The target is a Bacillales protein containing a regulator of ribonuclease activity B domain. Its site combines an exposed strand edge, a flanking helix and a sheet face bearing aromatic and acidic side chains.

Target sequence: MNLFSRKFPNDEDGQVLKMLYKQGVDFKELQNVDFFVAVPDKNSGESLLITLKNKDFNCELVQDDETKEWTCYCFVRMLLNHQDIIDVQKQLDELSKPYGGYSDGWGVMVD

Starting minibinder, 68 residues: MRRLYLFFNKSLGLHITLAERDGKWVVVKATPASNPDDEVDVRVEVNENDRLTIVDPRGVRFRRRRRR

Predicted structure:
């Protein structure tokens, strides 16, 4: 056990938070968090976008030029709280399942 | 100005850190989420819309299987 890791849960989401903390990110301020949602095709992604907009998510559907895979990027302004990060991922996963989609992770840009 | 992008990609099972250097993104670190001591090499492509596409530098895209 490492003293530097005691502030954050030792799971895949907690490790991202630990890395953000080490970079000096201010956990007392709202941050722009990107959430990733994979979808199987364009029509599924477009239907998902409508559902997400009705839930007040700010999202964009993008196709990867090389793989032709579709991803819905959801942008949330929030505090970097471990349970809230898990909850948003879980909500996105549940909302995307009817369209064959799933939550595929998250990230933060640090300036 | 130097920006970092830190993210977890669940499909790849990776934690990835990118840094912006001289107008382009470079991988600083990539580690399996299950084994953070096991650093792996990845390639990153950045499209013009400020979104990132990750290409495995060993020539196989984990989510879509491409040949190099």
């Amino acid at each position: 056990m490492n003293l530097f890791s005691r502030k954050f849960p030792n799971d895949e989401d907690g490790q991202v938070l630990k890395m953000l903390y080490k970079q000096g990110v201010d956990f007392k301020e709202l941050q722009n968090v990107d959430f990733f949602v994979a979808v199987p095709d364009k029509n599924s992604g477009e239907s998902l976008l409508i559902t997400l907009k009705n839930k007040d998510f700010n999202c964009e559907l993008v196709q990867d030029d090389e793989t032709k895979e579709w991803t819905c990027y959801c942008f949330v302004r929030m505090l970097l709280n471990h349970q809230d990060i898990i909850d948003v991922q879980k909500q996105l996963d549940e909302l995307s399942k009817p369209y064959g989609g799933y939550s595929d992770g998250w990230g933060v840009m640090v300036d | 100005m130097r920006r970092l992008y830190l993210f977890f990609n669940k499909s790849l099972g990776l934690h990835i850190t990118l840094a912006e250097r001289d107008g382009k993104w470079v991988v600083v670190k990539a580690t399996p989420a299950s084994n953070p001591d096991d650093e792996v090499d990845v390639r990153v492509e950045v499209n013009e819309n400020d979104r990132l596409t990750i290409v495995d530098p060993r020539g196989v895209r984990f989510r879509r299987r491409r040949r190099r």

All structures and binding effects here are computed, not measured. Each design is built on and compared with the best design so far, and only predicted improvements carry forward.

The first design combines Met1Val and His15Trp. Met1 grazes target Asp111; His15 lies against target Glu12, Gln15, Val16 and Met19. These edits are predicted to leave the binder far less able to bind. Trp15 keeps most helix contacts, but the binder shifts and its Leu4 leaves target Gln23. The indole may be too bulky, though its effect is not isolated.

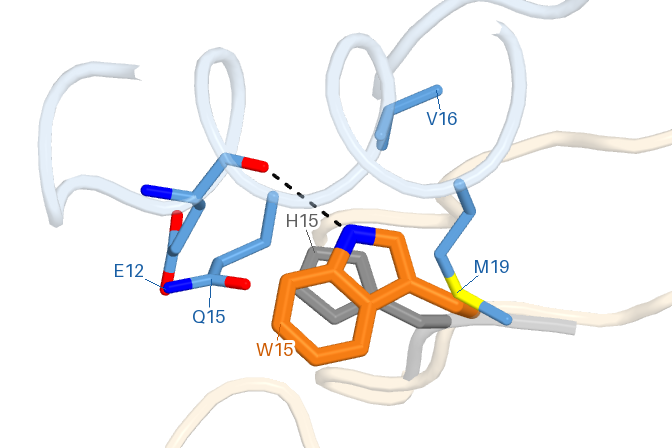
His15Trp, old side chain gray and new orange, with target Glu12, Gln15, Val16 and Met19 in blue. Throughout, dashed lines are the polar contacts of just the one model drawn; some don't hold up in repeat predictions, and the text doesn't count them.

Leu6Ile and His15Phe both face that helix, where Leu6 touches target Met19, Leu20 and Gln23. Predicted affinity improves, and both edits are kept. Ile6 preserves those contacts, while Phe15 retains histidine's packing without its hydrogen bond to the target Glu12 backbone. Moderately sized hydrophobic groups seem to suit this surface.

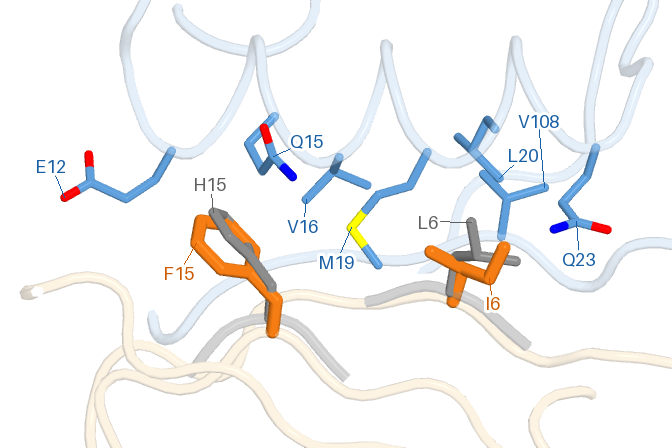
Leu6Ile and His15Phe with target Glu12, Gln15, Val16, Met19, Leu20 and Gln23.

Val60Leu changes a residue without steady target contact, and Phe62Ile one that brushes target Asp64 and Tyr73. The pair likely ties on binding. Neither replacement engages the target, suggesting that little is at stake in this arrangement.

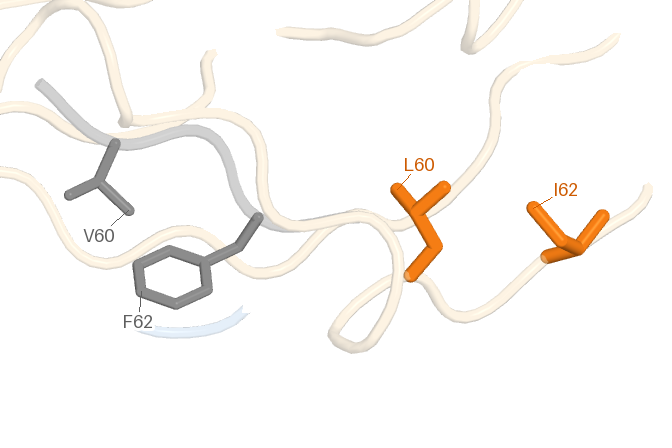
Val60Leu and Phe62Ile, with the old binder laid onto the new pose.

Phe8Tyr adds a hydroxyl to a residue that rests against target Glu12 and pairs with the target Trp106 backbone. One would expect about equally tight binding. Both contacts persist, and the hydroxyl finds no evident partner.

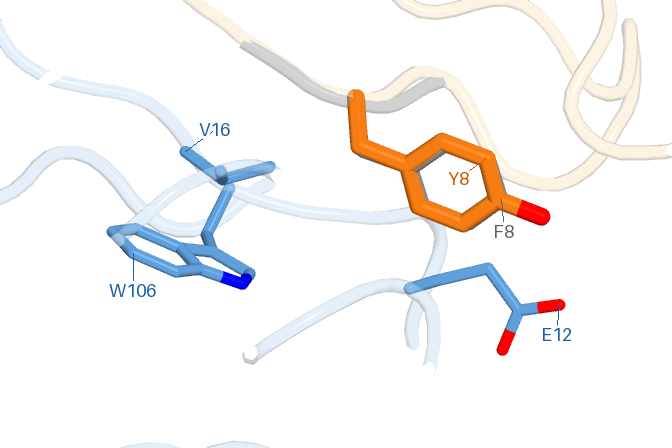
Phe8Tyr with target Glu12, Val16 and Trp106.

Lys10Arg comes with Phe62Leu. Lys10 packs against target Asp104 and bonds to its backbone; Phe62 is peripheral. Binding will presumably be on par with the best design so far. Arg10 adds a hydrogen bond to target Gln89, while Leu62 makes no lasting contact. Another long, positive side chain appears acceptable at position 10.

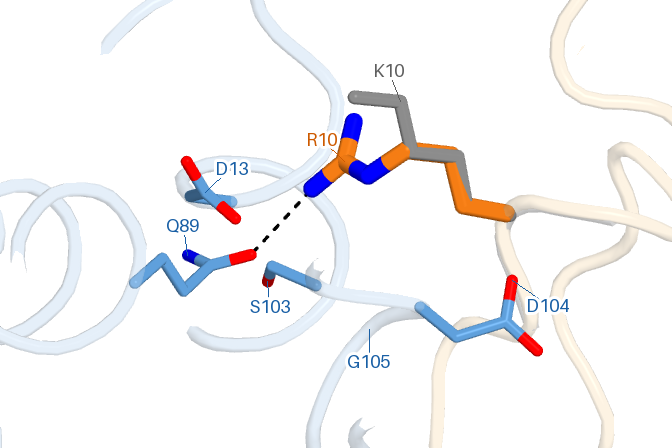
Lys10Arg with target Asp13, Gln89 and Asp104.

Phe7Tyr, Lys10Asn and Arg63Glu alter residues touching target Phe36, Asp104 and Glu69, respectively. This design is predicted to bind less well. Tyr7 and Asn10 hold their contacts, but Glu63 forfeits the salt bridge. Losing positive charge beside an acidic surface is a plausible cause.

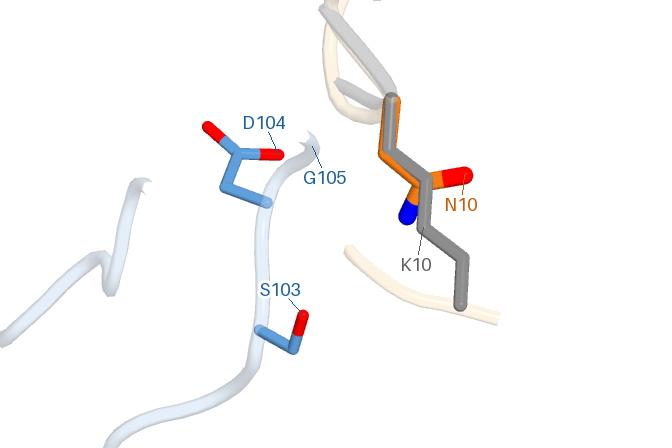
Lys10Asn with target Ser103, Asp104 and Gly105.

Leu4Glu and Thr53Glu replace a leucine lying against target Gln23 and a threonine skimming target Asp64. Computed affinity worsens. Glu4 keeps its backbone bond to target Val110 but loses the packing, and Glu53 puts like charge beside Asp64. Either could hurt.

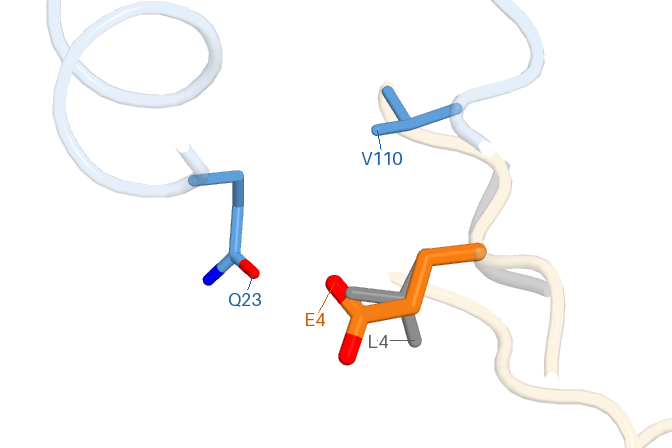
Leu4Glu with target Gln23 and Val110.

Ile6Trp and Arg65Glu change the residue nestled against target Met19, Leu20 and Gln23 and an unengaged loop residue. The pair likely loses heavily on binding. No reliable bound arrangement emerges, so new contacts cannot be read. Tryptophan may crowd the helix, and the acidic site may repel glutamate.

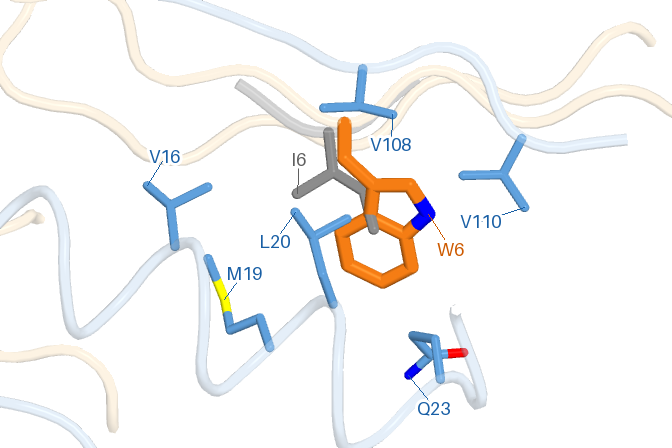
Ile6Trp with target Met19, Leu20, Gln23 and Val108.

Asn49Gln, Arg64Leu and Arg67Lys all alter loop residues lacking stable target contacts. One would expect tighter binding, and all three carry forward. Leu64 only brushes target Val62 and Tyr73, but the binder resettles: its Asn9 hydrogen-bonds to target Asp104, and its Phe62 meets target Phe36. The benefit may be indirect and cannot be assigned to one edit.

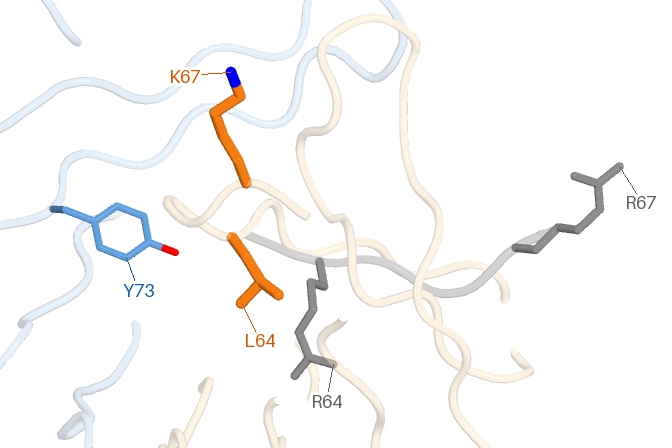
Arg64Leu and Arg67Lys with target Tyr73, the old binder laid onto the new pose.

Phe8Val and Asn9Glu change the ring against target Glu12 and the amide bonded to target Asp104. Binding will presumably be much weaker. Val8 keeps its backbone pairing but touches target Val16 instead, while Glu9 trades hydrogen bonds for a negative charge near Asp104. Repulsion and the missing ring may both contribute.

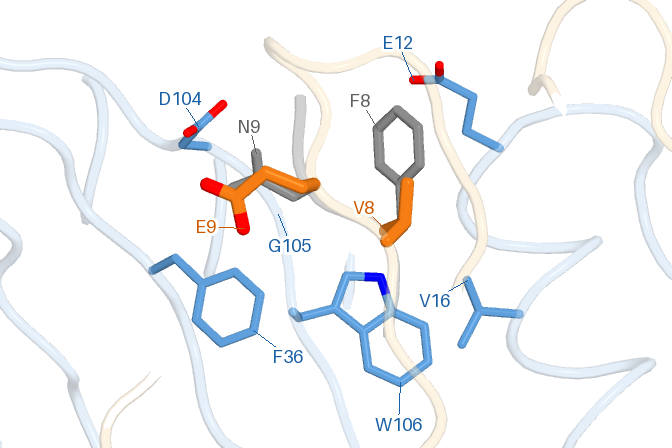
Phe8Val and Asn9Glu with target Glu12, Val16, Asp104 and Trp106.

Lys10Val alone replaces the lysine lying along target Asp104. It is expected to leave the binder less able to bind. Local contacts survive, but binder Arg63 and Arg66 lose salt bridges to target Asp64 and Asp34. Lysine's charge or flexibility may help seat the binder.

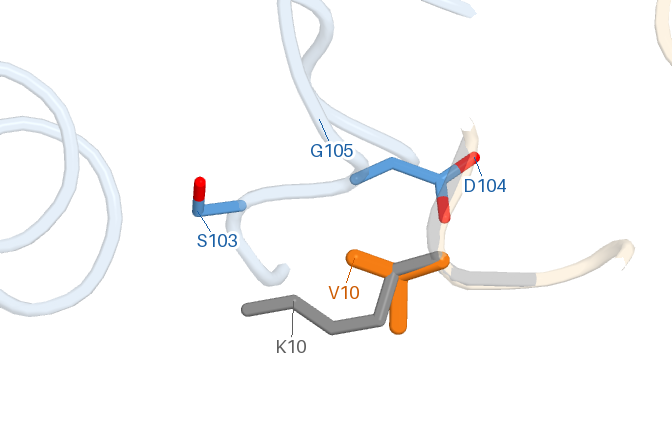
Lys10Val with target Ser103, Asp104 and Gly105.

Lys10Tyr puts a ring at the same spot beside target Asp104. Modelled affinity worsens. Tyr10 gains contact with target Gly105, while binder Ile6 loses target Gln23. Extra packing apparently cannot replace a flexible, positive side chain, consistent with arginine being tolerated.

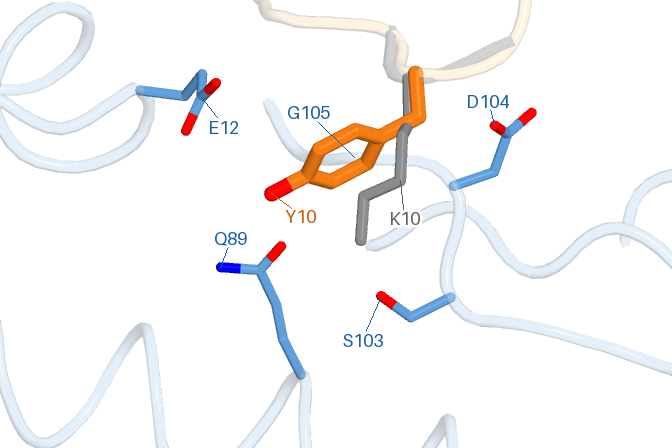
Lys10Tyr with target Gln89, Asp104 and Gly105.

Arg61Tyr changes a residue against target Thr67 and Glu69, and Phe62Met one now against target Phe36 and Thr71. This design likely loses by a wide margin on binding. Tyr61 makes only glancing contacts, Met62 retains just Phe36, and binder Arg63 loses its bridge to target Asp64. Reduced charge and packing may together loosen this strand.

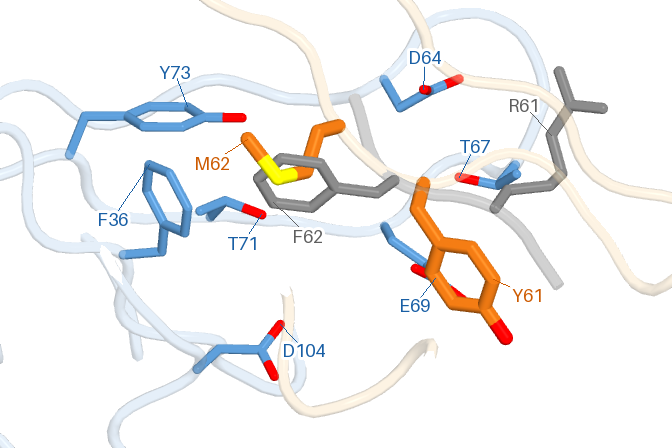
Arg61Tyr and Phe62Met with target Phe36, Asp64, Thr67, Glu69 and Thr71.

Lys67Leu alters a tail residue with no settled target partner. One would expect tighter binding than the best design so far, and the edit is kept. Leu67 packs against target Met109, and binder Arg65 switches its salt bridge from target Glu60 to Asp34. The hydrophobic contact probably anchors the tail.

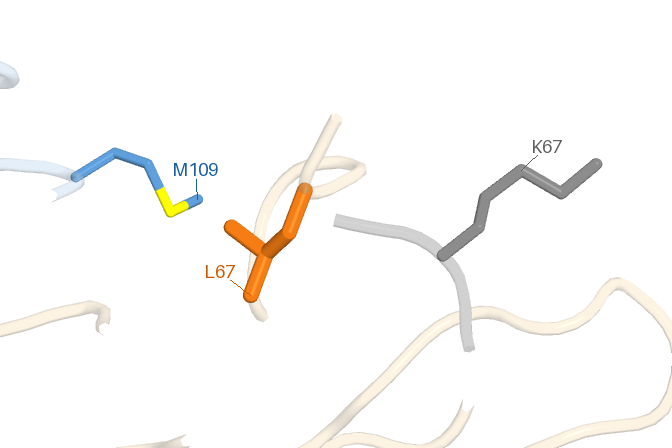
Lys67Leu with target Met109, the old binder laid onto the new pose.

Leu4Arg comes with Arg65Ile. Leu4 touches target Gln23; Arg65 bridges to target Asp34 and lies over target Tyr73 and Phe75. Binding will presumably be weaker. Arg4 swaps packing for a hydrogen bond to Gln23. Ile65 still touches both rings but loses the salt bridge and a backbone hydrogen bond to Tyr73, which packing may not repay.

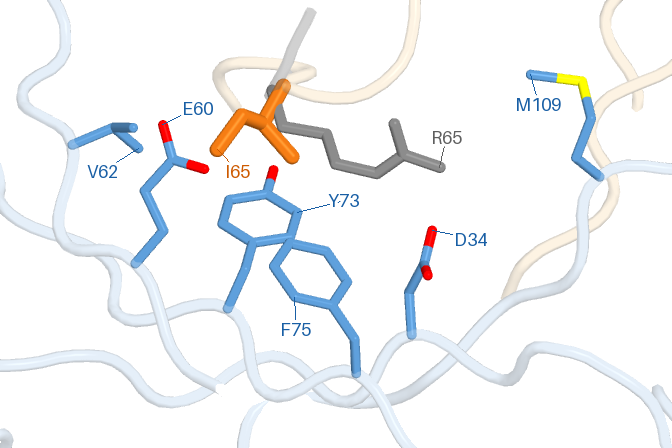
Arg65Ile with target Asp34, Glu60, Val62, Tyr73 and Phe75.

Ile6Val, Arg65Ile and Leu67Val shorten residues contacting the target's helix, Asp34 and Met109, respectively. The binder is predicted to be far less able to bind. Val6 no longer reaches target Gln23, Ile65 again lacks the salt bridge, and Val67 still touches Met109. Several losses probably add up.

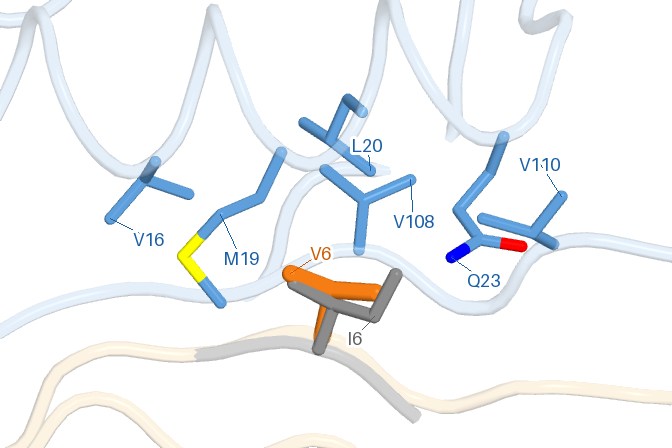
Ile6Val with target Met19, Leu20, Gln23 and Val108.

Glu48Lys reverses the charge of a loop residue with no persistent target contact. Predicted affinity is roughly maintained. Lys48 also finds no partner, suggesting that positive charge helps only where it meets the target.

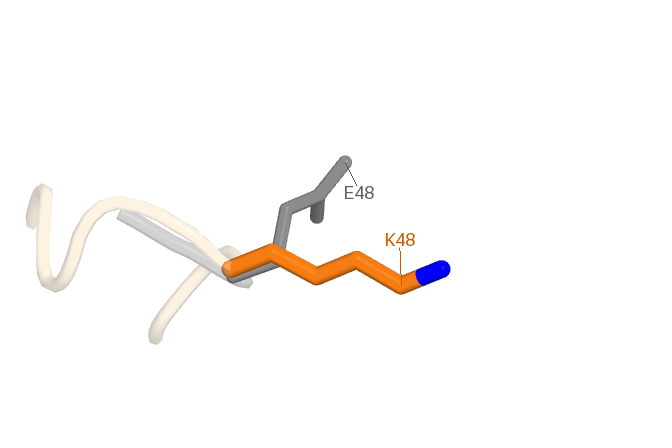
Glu48Lys, with no target residue close enough to draw.

Tyr5Met, Arg61His and Arg65Tyr replace a tyrosine hydrogen-bonded to target Asp34 and arginines bridging to target Asp64 and Asp34. Against the best design so far, this one likely loses heavily on binding. All three interactions vanish. The replacements still touch the target, and Tyr65 hydrogen-bonds to target Glu60, but that seems poor compensation.

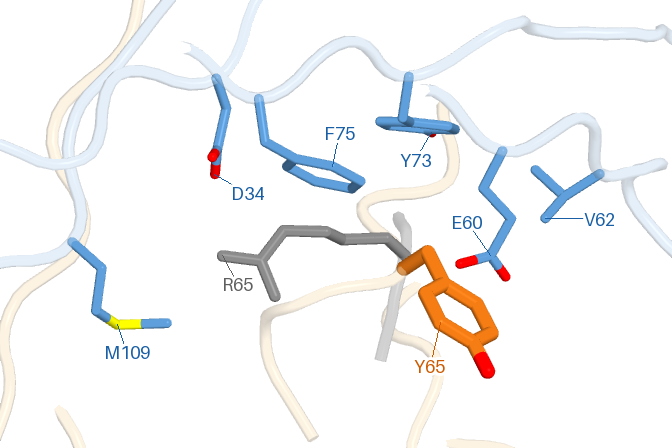
Arg65Tyr with target Asp34, Glu60, Val62 and Tyr73.

The best design overall carries Leu6Ile, His15Phe, Asn49Gln, Arg64Leu and Arg67Leu, the last by way of lysine. It is predicted to bind far better than the start, with a confidently modelled interface.

Final sequence: MRRLYIFFNKSLGLFITLAERDGKWVVVKATPASNPDDEVDVRVEVNEQDRLTIVDPRGVRFRLRRLR

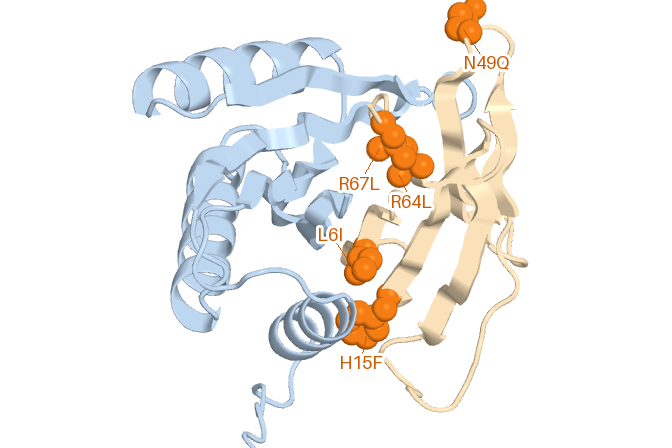
The final complex, target pale blue and binder pale orange, with side chains that differ from the start as orange spheres.

The predictions favor a binder that extends the target's sheet, with backbone bonds from binder positions 4, 6, 8 and 10 to target Val110, Val108, Trp106 and Asp104. Toward the helix, they favor hydrophobic side chains of fitting size: binder Leu4, Ile6 and Phe15, with phenylalanine or tyrosine at 8. Around target Asp104, they favor hydrogen bonding from binder Asn9 and Ser11, with lysine or arginine at 10.

Across the sheet face, binder Phe7 and Phe62 cover target Phe36, and binder Leu67 covers target Met109, the one gain traced to a single edit. Binder Tyr5 and Arg65 engage target Asp34, while binder Arg61 and Arg63 pair with target Asp64.

The predictions disfavor uncharged residues at binder position 10. On less certain evidence from combined edits, they also disfavor tryptophan at 6 or 15, valine at 6 or 8, glutamate near the target's acidic groups, and replacing the salt-bridging arginines.